The target is the archaeal UPF0147 protein ENO35_04000.

Target sequence: MSKAEEELRAVIEVFDDLIGDQSIPRNLRKVITETKEKLMSKKDSLDLRIASAIFALEDLVNDPSLPIHARSSIFTIIGKLESISSSLS

Starting nanobody, numbered sequentially along the chain: QVQLQESGGGLVQAGGSLRLSCTVSGRISDNSAMGWFRQAAGKGREFVAAMRWSGSRTYHTDSVKGRFTISKDSAKNTMYLQMNSLKPEDTAVYYCAHAEPGRAGSILDSPDNWGQGTQVTVSS

All structures and outcomes here are computed predictions, plausible but untested by experiment.

What happens when the binder's CDR3 loop receives E100D+G102L+D109I?

Result: The variant is predicted to bind more tightly and becomes the best design so far. Leu102 keeps the backbone hydrogen bond that glycine made to target Asp59 and adds packing against target Leu28, Val31 and Asp59. Position 109 trades a salt bridge with target Lys38 for contact with target Asp44, while position 100 has no steady contact before or after. Added nonpolar contact probably helps, but this step cannot divide the credit.

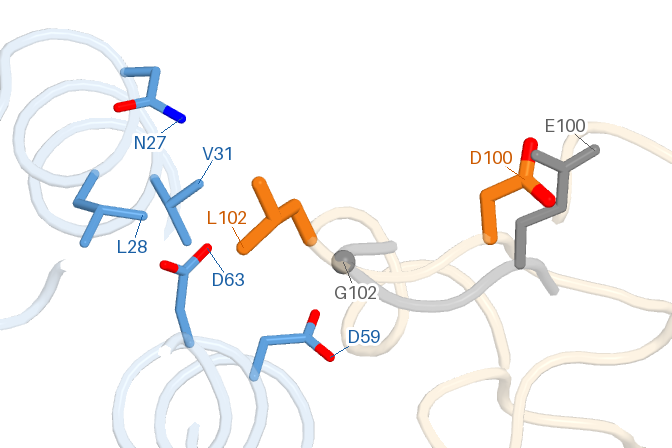
G102L and E100D with target Leu28, Val31 and Asp59; old side chains are gray, new ones orange and target residues blue. These views use one predicted model apiece and draw its polar contacts as dashes; a bond that most other predictions lack is treated as absent in the text.

With those replacements carried forward, how does R52Y+S56K+I107G fare?

Result: It is strongly disfavored by the calculation. In CDR2, Tyr52 still hydrogen-bonds to the backbone of target Phe55 but lacks arginine's salt bridges to target Glu58 and Asp59. Lys56 finds no steady partner, and Gly107 in CDR3 gives up contact with target Phe55. The binder shifts, and its Leu102 leaves target Leu28 and Val31. Lost charge pairing is one likely cause.

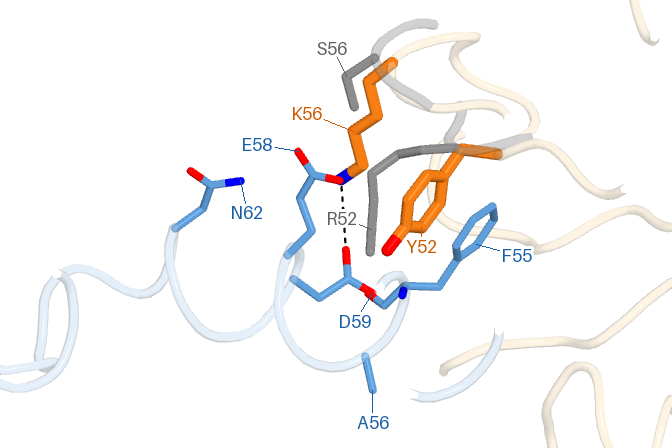
R52Y and S56K with target Phe55, Glu58 and Asp59.

What does Y59R, in CDR2, do on its own?

Result: This replacement is expected to hurt badly. Tyr59 hydrogen-bonds to target Asp47 and rests against target Ala51. Arginine might seem a natural partner for that aspartate, yet it lies against target Ala51 and Phe55 and the bond disappears. An opposite charge nearby does not guarantee a salt bridge.

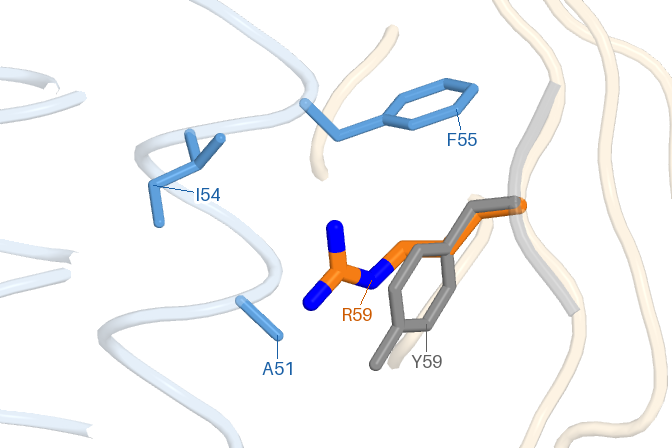
Y59R with target Ala51, Ile54 and Phe55, the old binder overlaid on the new pose.

How does the binder respond to R57N+Y59M+L102F?

Result: It is predicted to bind much more weakly, in a shifted pose. In CDR2, Asn57 hydrogen-bonds to target Glu58, where arginine made salt bridges to target Glu58 and Glu82. Met59 gains packing but loses the bond to target Asp47, and Phe102 abandons leucine's partners for target Pro64. Any of these losses could contribute.

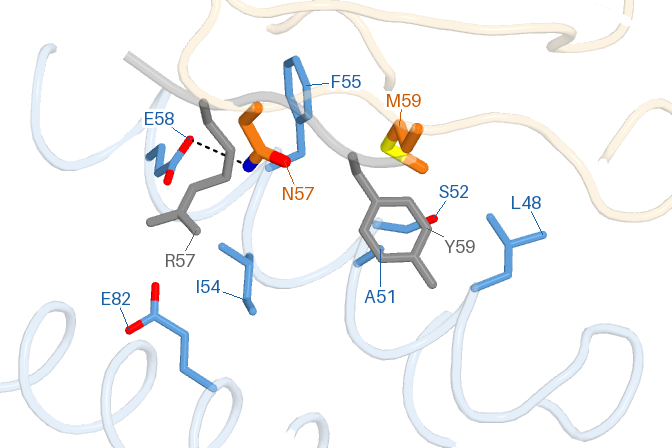
R57N and Y59M with target Ala51, Phe55, Glu58 and Glu82.

What follows from I107M, which puts a flexible side chain in place of a branched one in CDR3?

Result: The change is computed to be favorable and joins the best design so far. Ile107 lay against target Phe55, whereas Met107 has no steady target contact. Binder Arg52 also stops packing against target Glu58, though their salt bridge remains. The contacts do not explain this gain.

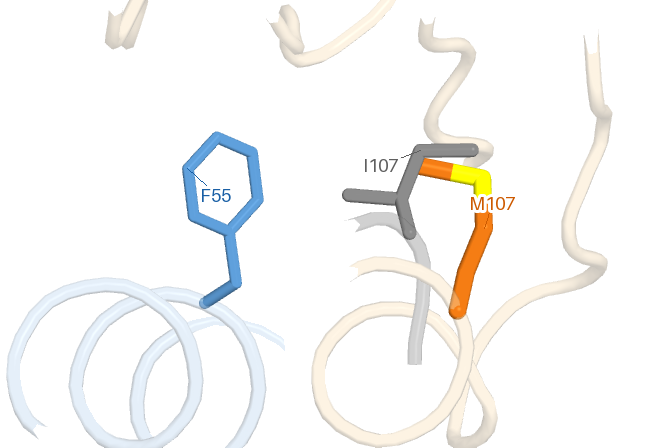
I107M with target Phe55.

Next door in CDR3, what is the effect of L108F?

Result: Binding is predicted to be weaker. Phe108 meets the same target residues as leucine did: Leu48, Ala51, Ser52 and Phe55. However, binder Ile109 loses its contacts with target Asp44, Leu48 and Ser52, suggesting that the larger ring fits only at its neighbor's expense.

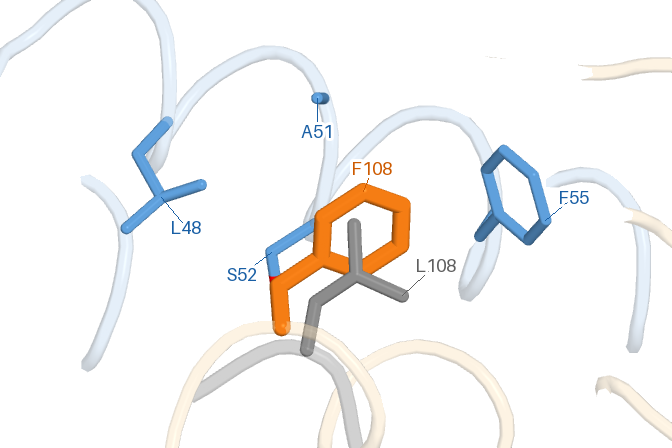
L108F with target Leu48, Ala51, Ser52 and Phe55.

Back in CDR2, how does Y59P compare with the best design so far?

Result: The calculation heavily disfavors it. Pro59 touches target Ala51 and Phe55 but has no hydroxyl to offer target Asp47. Proline also constrains the backbone, though the missing hydrogen bond, shared with arginine and methionine here, is the simpler inference.

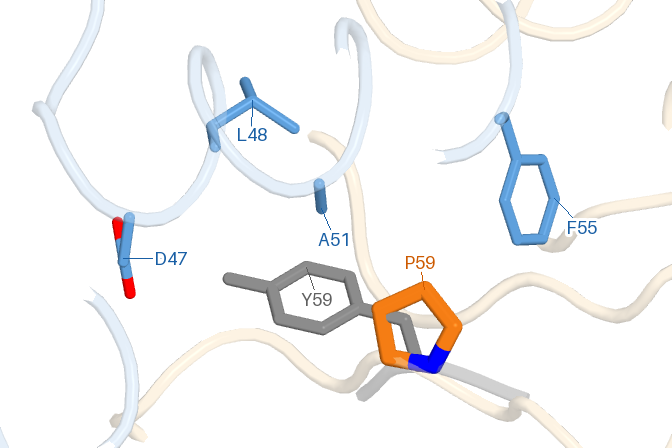
Y59P with target Asp47, Ala51 and Phe55.

What comes of removing a CDR3 hydroxyl with S106A?

Result: Predicted binding is about the same, and serine stays. Ser106 only grazes target Lys38 and Ser52, and alanine still brushes the latter. The hydroxyl appears to contribute little.

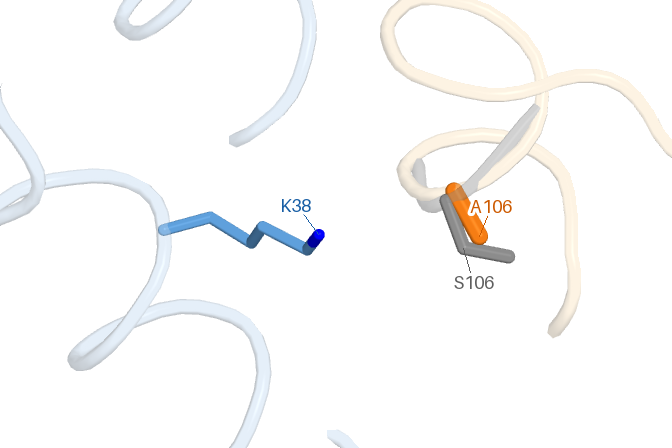
S106A with target Lys38.

What if CDR1 and CDR3 change together, through N31S+P101M+G105L?

Result: The combination is computed to be highly unfavorable, and the binder cannot be placed reliably. Beforehand, Asn31 rested on target Asn62, Pro101 skimmed target Asp59, and the Gly105 backbone hydrogen-bonded to target Ser52. Leucine may not fit where the loop approaches so closely, but its effect is not isolated.

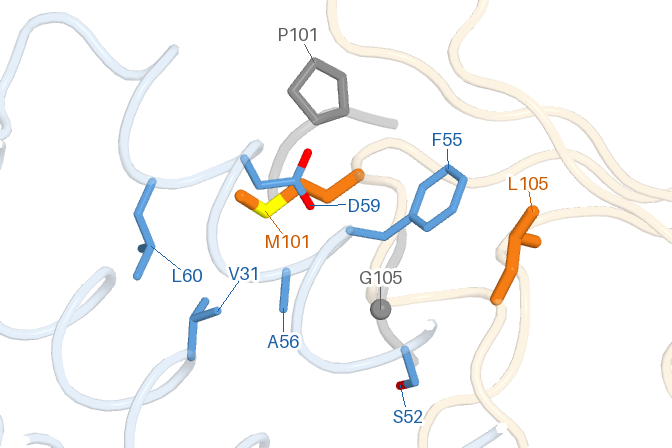
G105L and P101M, overlaid on the earlier pose, with target Ser52, Phe55 and Asp59.

How does the CDR2 replacement M51Y turn out?

Result: It is expected to hurt considerably. Methionine and tyrosine both make only glancing contact with target Phe55, and binder Tyr59 even gains contact with target Leu48. These contacts leave the large loss unexplained.

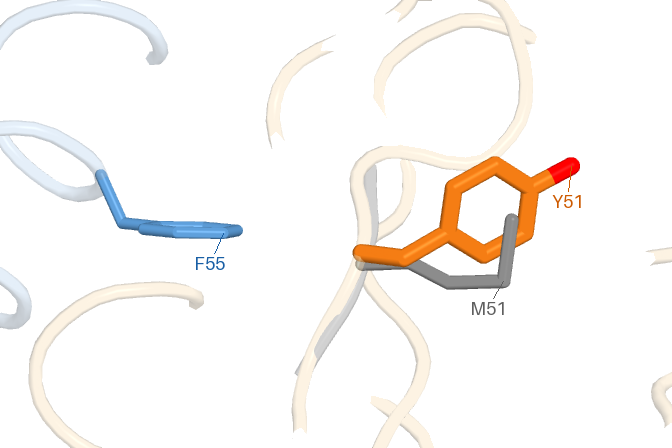
M51Y with target Phe55.

Where does R52H+L102M+S106T lead?

Result: Far weaker binding is predicted. His52 keeps the hydrogen bond to the target Phe55 backbone but, being shorter and mostly neutral, lacks the salt bridges to target Glu58 and Asp59. Met102 makes only faint contacts in place of leucine's packing, and Thr106 stays peripheral. The backbone bonds from binder residues 102 to 104 to target Asp59 vanish too, so that carboxylate loses partners in both loops.

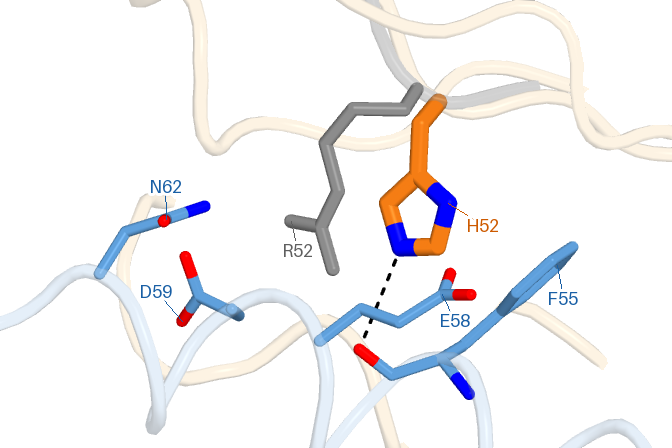
R52H with target Phe55, Glu58 and Asp59.

What does the calculation make of R52Q+A104G+I109V?

Result: This step is strongly disfavored, and the binder adopts a different pose. Neutral Gln52 touches target Phe55 without arginine's salt bridges. Gly104 loses alanine's hold on target Phe55 and Asp59, while Val109 meets target Leu28 instead of isoleucine's partners. With the whole interface rearranged, blame is hard to assign.

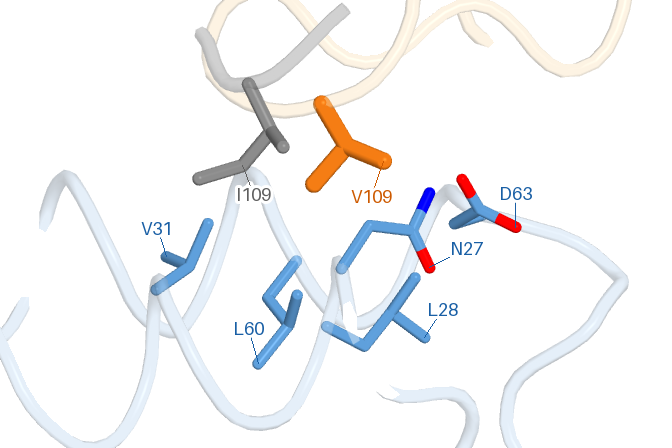
I109V with target Asn27, Leu28 and Val31, the old binder overlaid on the new pose.

How about A33I+M51F+Y59N, spanning CDR1 and CDR2?

Result: The set is computed to be very unfavorable, with no dependable pose. Ala33 had sat against target Phe55, where isoleucine may be too bulky. Met51 had little target contact, and Tyr59 supplied the bond to target Asp47. Both of those positions fared poorly with other single replacements, so several causes are plausible.

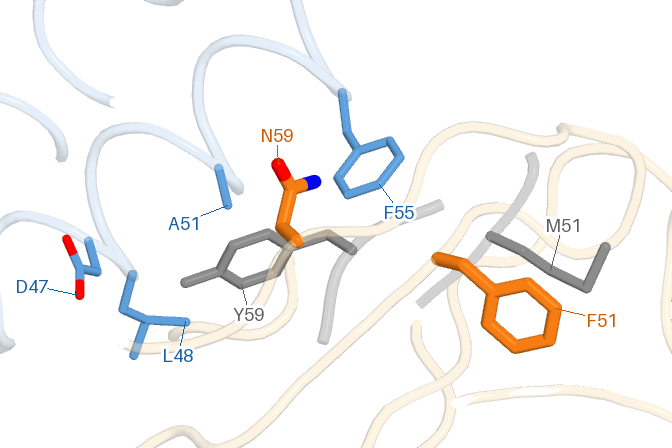
Y59N and M51F with target Asp47, Ala51 and Phe55.

What happens when L102G restores the starting residue at that position?

Result: The binder is predicted to bind much more weakly. Gly102 loses the packing against target Leu28 and Asp59, along with the backbone bond to the latter. Binder Asn31, Ala50 and Ile109 also lose contacts. This single change shows that Leu102 matters in the best design so far, perhaps by seating the loop as well as covering nonpolar surface.

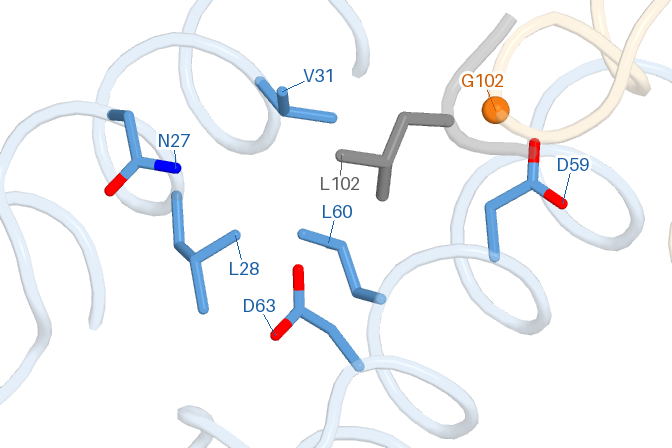
L102G with target Leu28, Val31 and Asp59.

What is the effect of A104G alone, which removes a methyl group from CDR3?

Result: It is expected to hurt greatly. Ala104 lies against target Phe55 while its backbone bonds to target Asp59; glycine does neither. The pose shifts, and binder Leu102 parts from target Leu28 and Asp59. The methyl probably supplies packing and also limits the loop's flexibility.

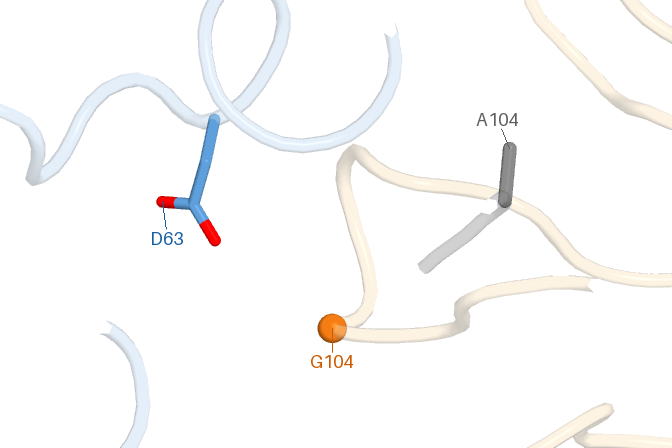
A104G with target Asp63, the old binder overlaid on the new pose.

How does CDR3 take L102F+L108K+I109L?

Result: The calculation disfavors this step by a wide margin and finds no convincing arrangement of the complex. All three original side chains packed against the target. Lys108 would bring a charge to the largely nonpolar patch around target Leu48, Ala51 and Phe55, a plausible penalty, although the other replacements may contribute.

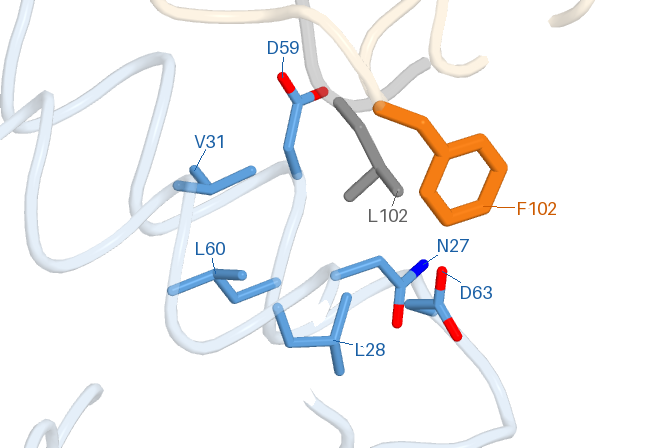
L102F, overlaid on the earlier pose, with target Leu28, Val31 and Asp59.

What does a small polar side chain do in CDR3, with G105S?

Result: Much weaker binding is predicted. Ser105 keeps the backbone bond to target Ser52, packs against that residue and adds a hydrogen bond to target Lys38. Meanwhile binder Ile109 loses target Asp44 and Leu48. Even a small side chain may disturb how the loop sits, at a cost the new bond does not repay.

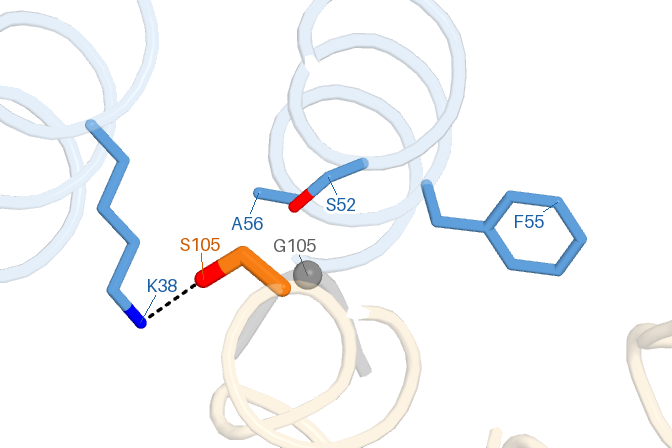
G105S with target Lys38, Ser52 and Phe55.

What is the outcome of R57S+A104G+G105S?

Result: Together they are computed to be highly unfavorable, and the binder docks differently. Ser57 retains contact with target Phe55 but loses the salt bridges to target Glu58 and Glu82. Binder residues 104 and 105 lose their backbone bonds and end up loosely beside target Asn62. Each CDR3 replacement was already costly alone, so the share of R57S is unknown.

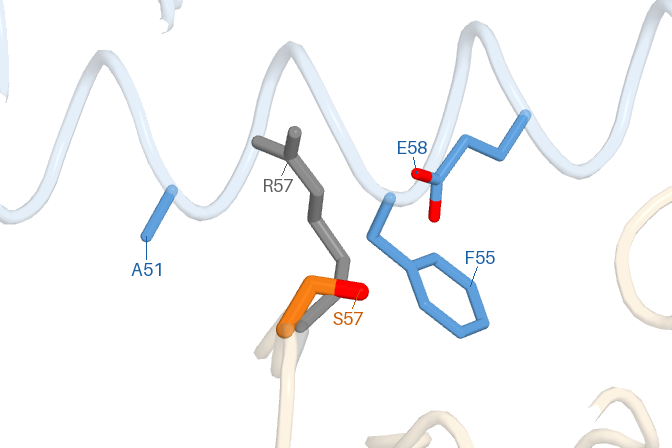
R57S with target Ala51, Phe55 and Glu58, the old binder overlaid on the new pose.

How does R57H+L102Y+L108T compare?

Result: It is expected to hurt severely, and no trustworthy pose emerges. His57 lacks the reach and dependable charge that paired arginine with target Glu58 and Glu82. Tyr102 is bulkier than the leucine that met target Leu28, and Thr108 offers less nonpolar surface to target Leu48 and Phe55. Any of these could be responsible.

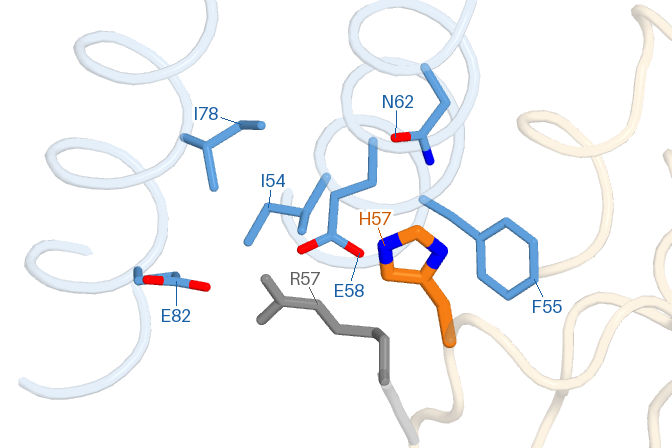
R57H with target Ile54, Phe55, Glu58 and Glu82.

The best design overall carries E100D+G102L+I107M+D109I. It is predicted to bind far more tightly than the starting nanobody, with a confidently modelled interface.

Final sequence: QVQLQESGGGLVQAGGSLRLSCTVSGRISDNSAMGWFRQAAGKGREFVAAMRWSGSRTYHTDSVKGRFTISKDSAKNTMYLQMNSLKPEDTAVYYCAHADPLRAGSMLISPDNWGQGTQVTVSS

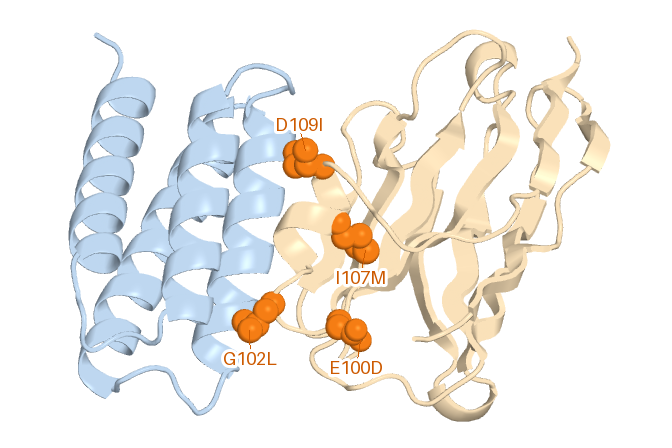
The final complex, with the target pale blue, the binder pale orange and side chains that differ from the start as orange spheres.

The predictions favor a binder that covers the helical surface around target Phe55 with closely fitted nonpolar groups and pairs with the acids around it. In CDR2, they favor long, positive side chains: Arg52 for target Glu58 and Asp59, and Arg57 for target Glu58 and Glu82, although both were replaced only in combinations. Binder Tyr59 supplies a hydrogen bond to target Asp47 that no tested alternative is seen to keep.

In CDR3, the calculation favors Leu102 against target Leu28, Ala104 against target Phe55, and Leu108 across target Leu48, Ala51, Ser52 and Phe55. The backbone of binder residues 102 to 104 bonds to target Asp59, and that of Gly105 to target Ser52. Binder Ile109 extends the packing, though its own benefit is not isolated. Met107 is favored over isoleucine for reasons the contacts do not reveal, and position 106 accepts serine or alanine.

The predictions argue against glycine at binder positions 102 and 104, a side chain at 105, aromatic rings at 51 and 108, and changes that sacrifice the CDR2 salt bridges or the tyrosine hydrogen bond. They favor added contact when the neighboring residues can keep their own.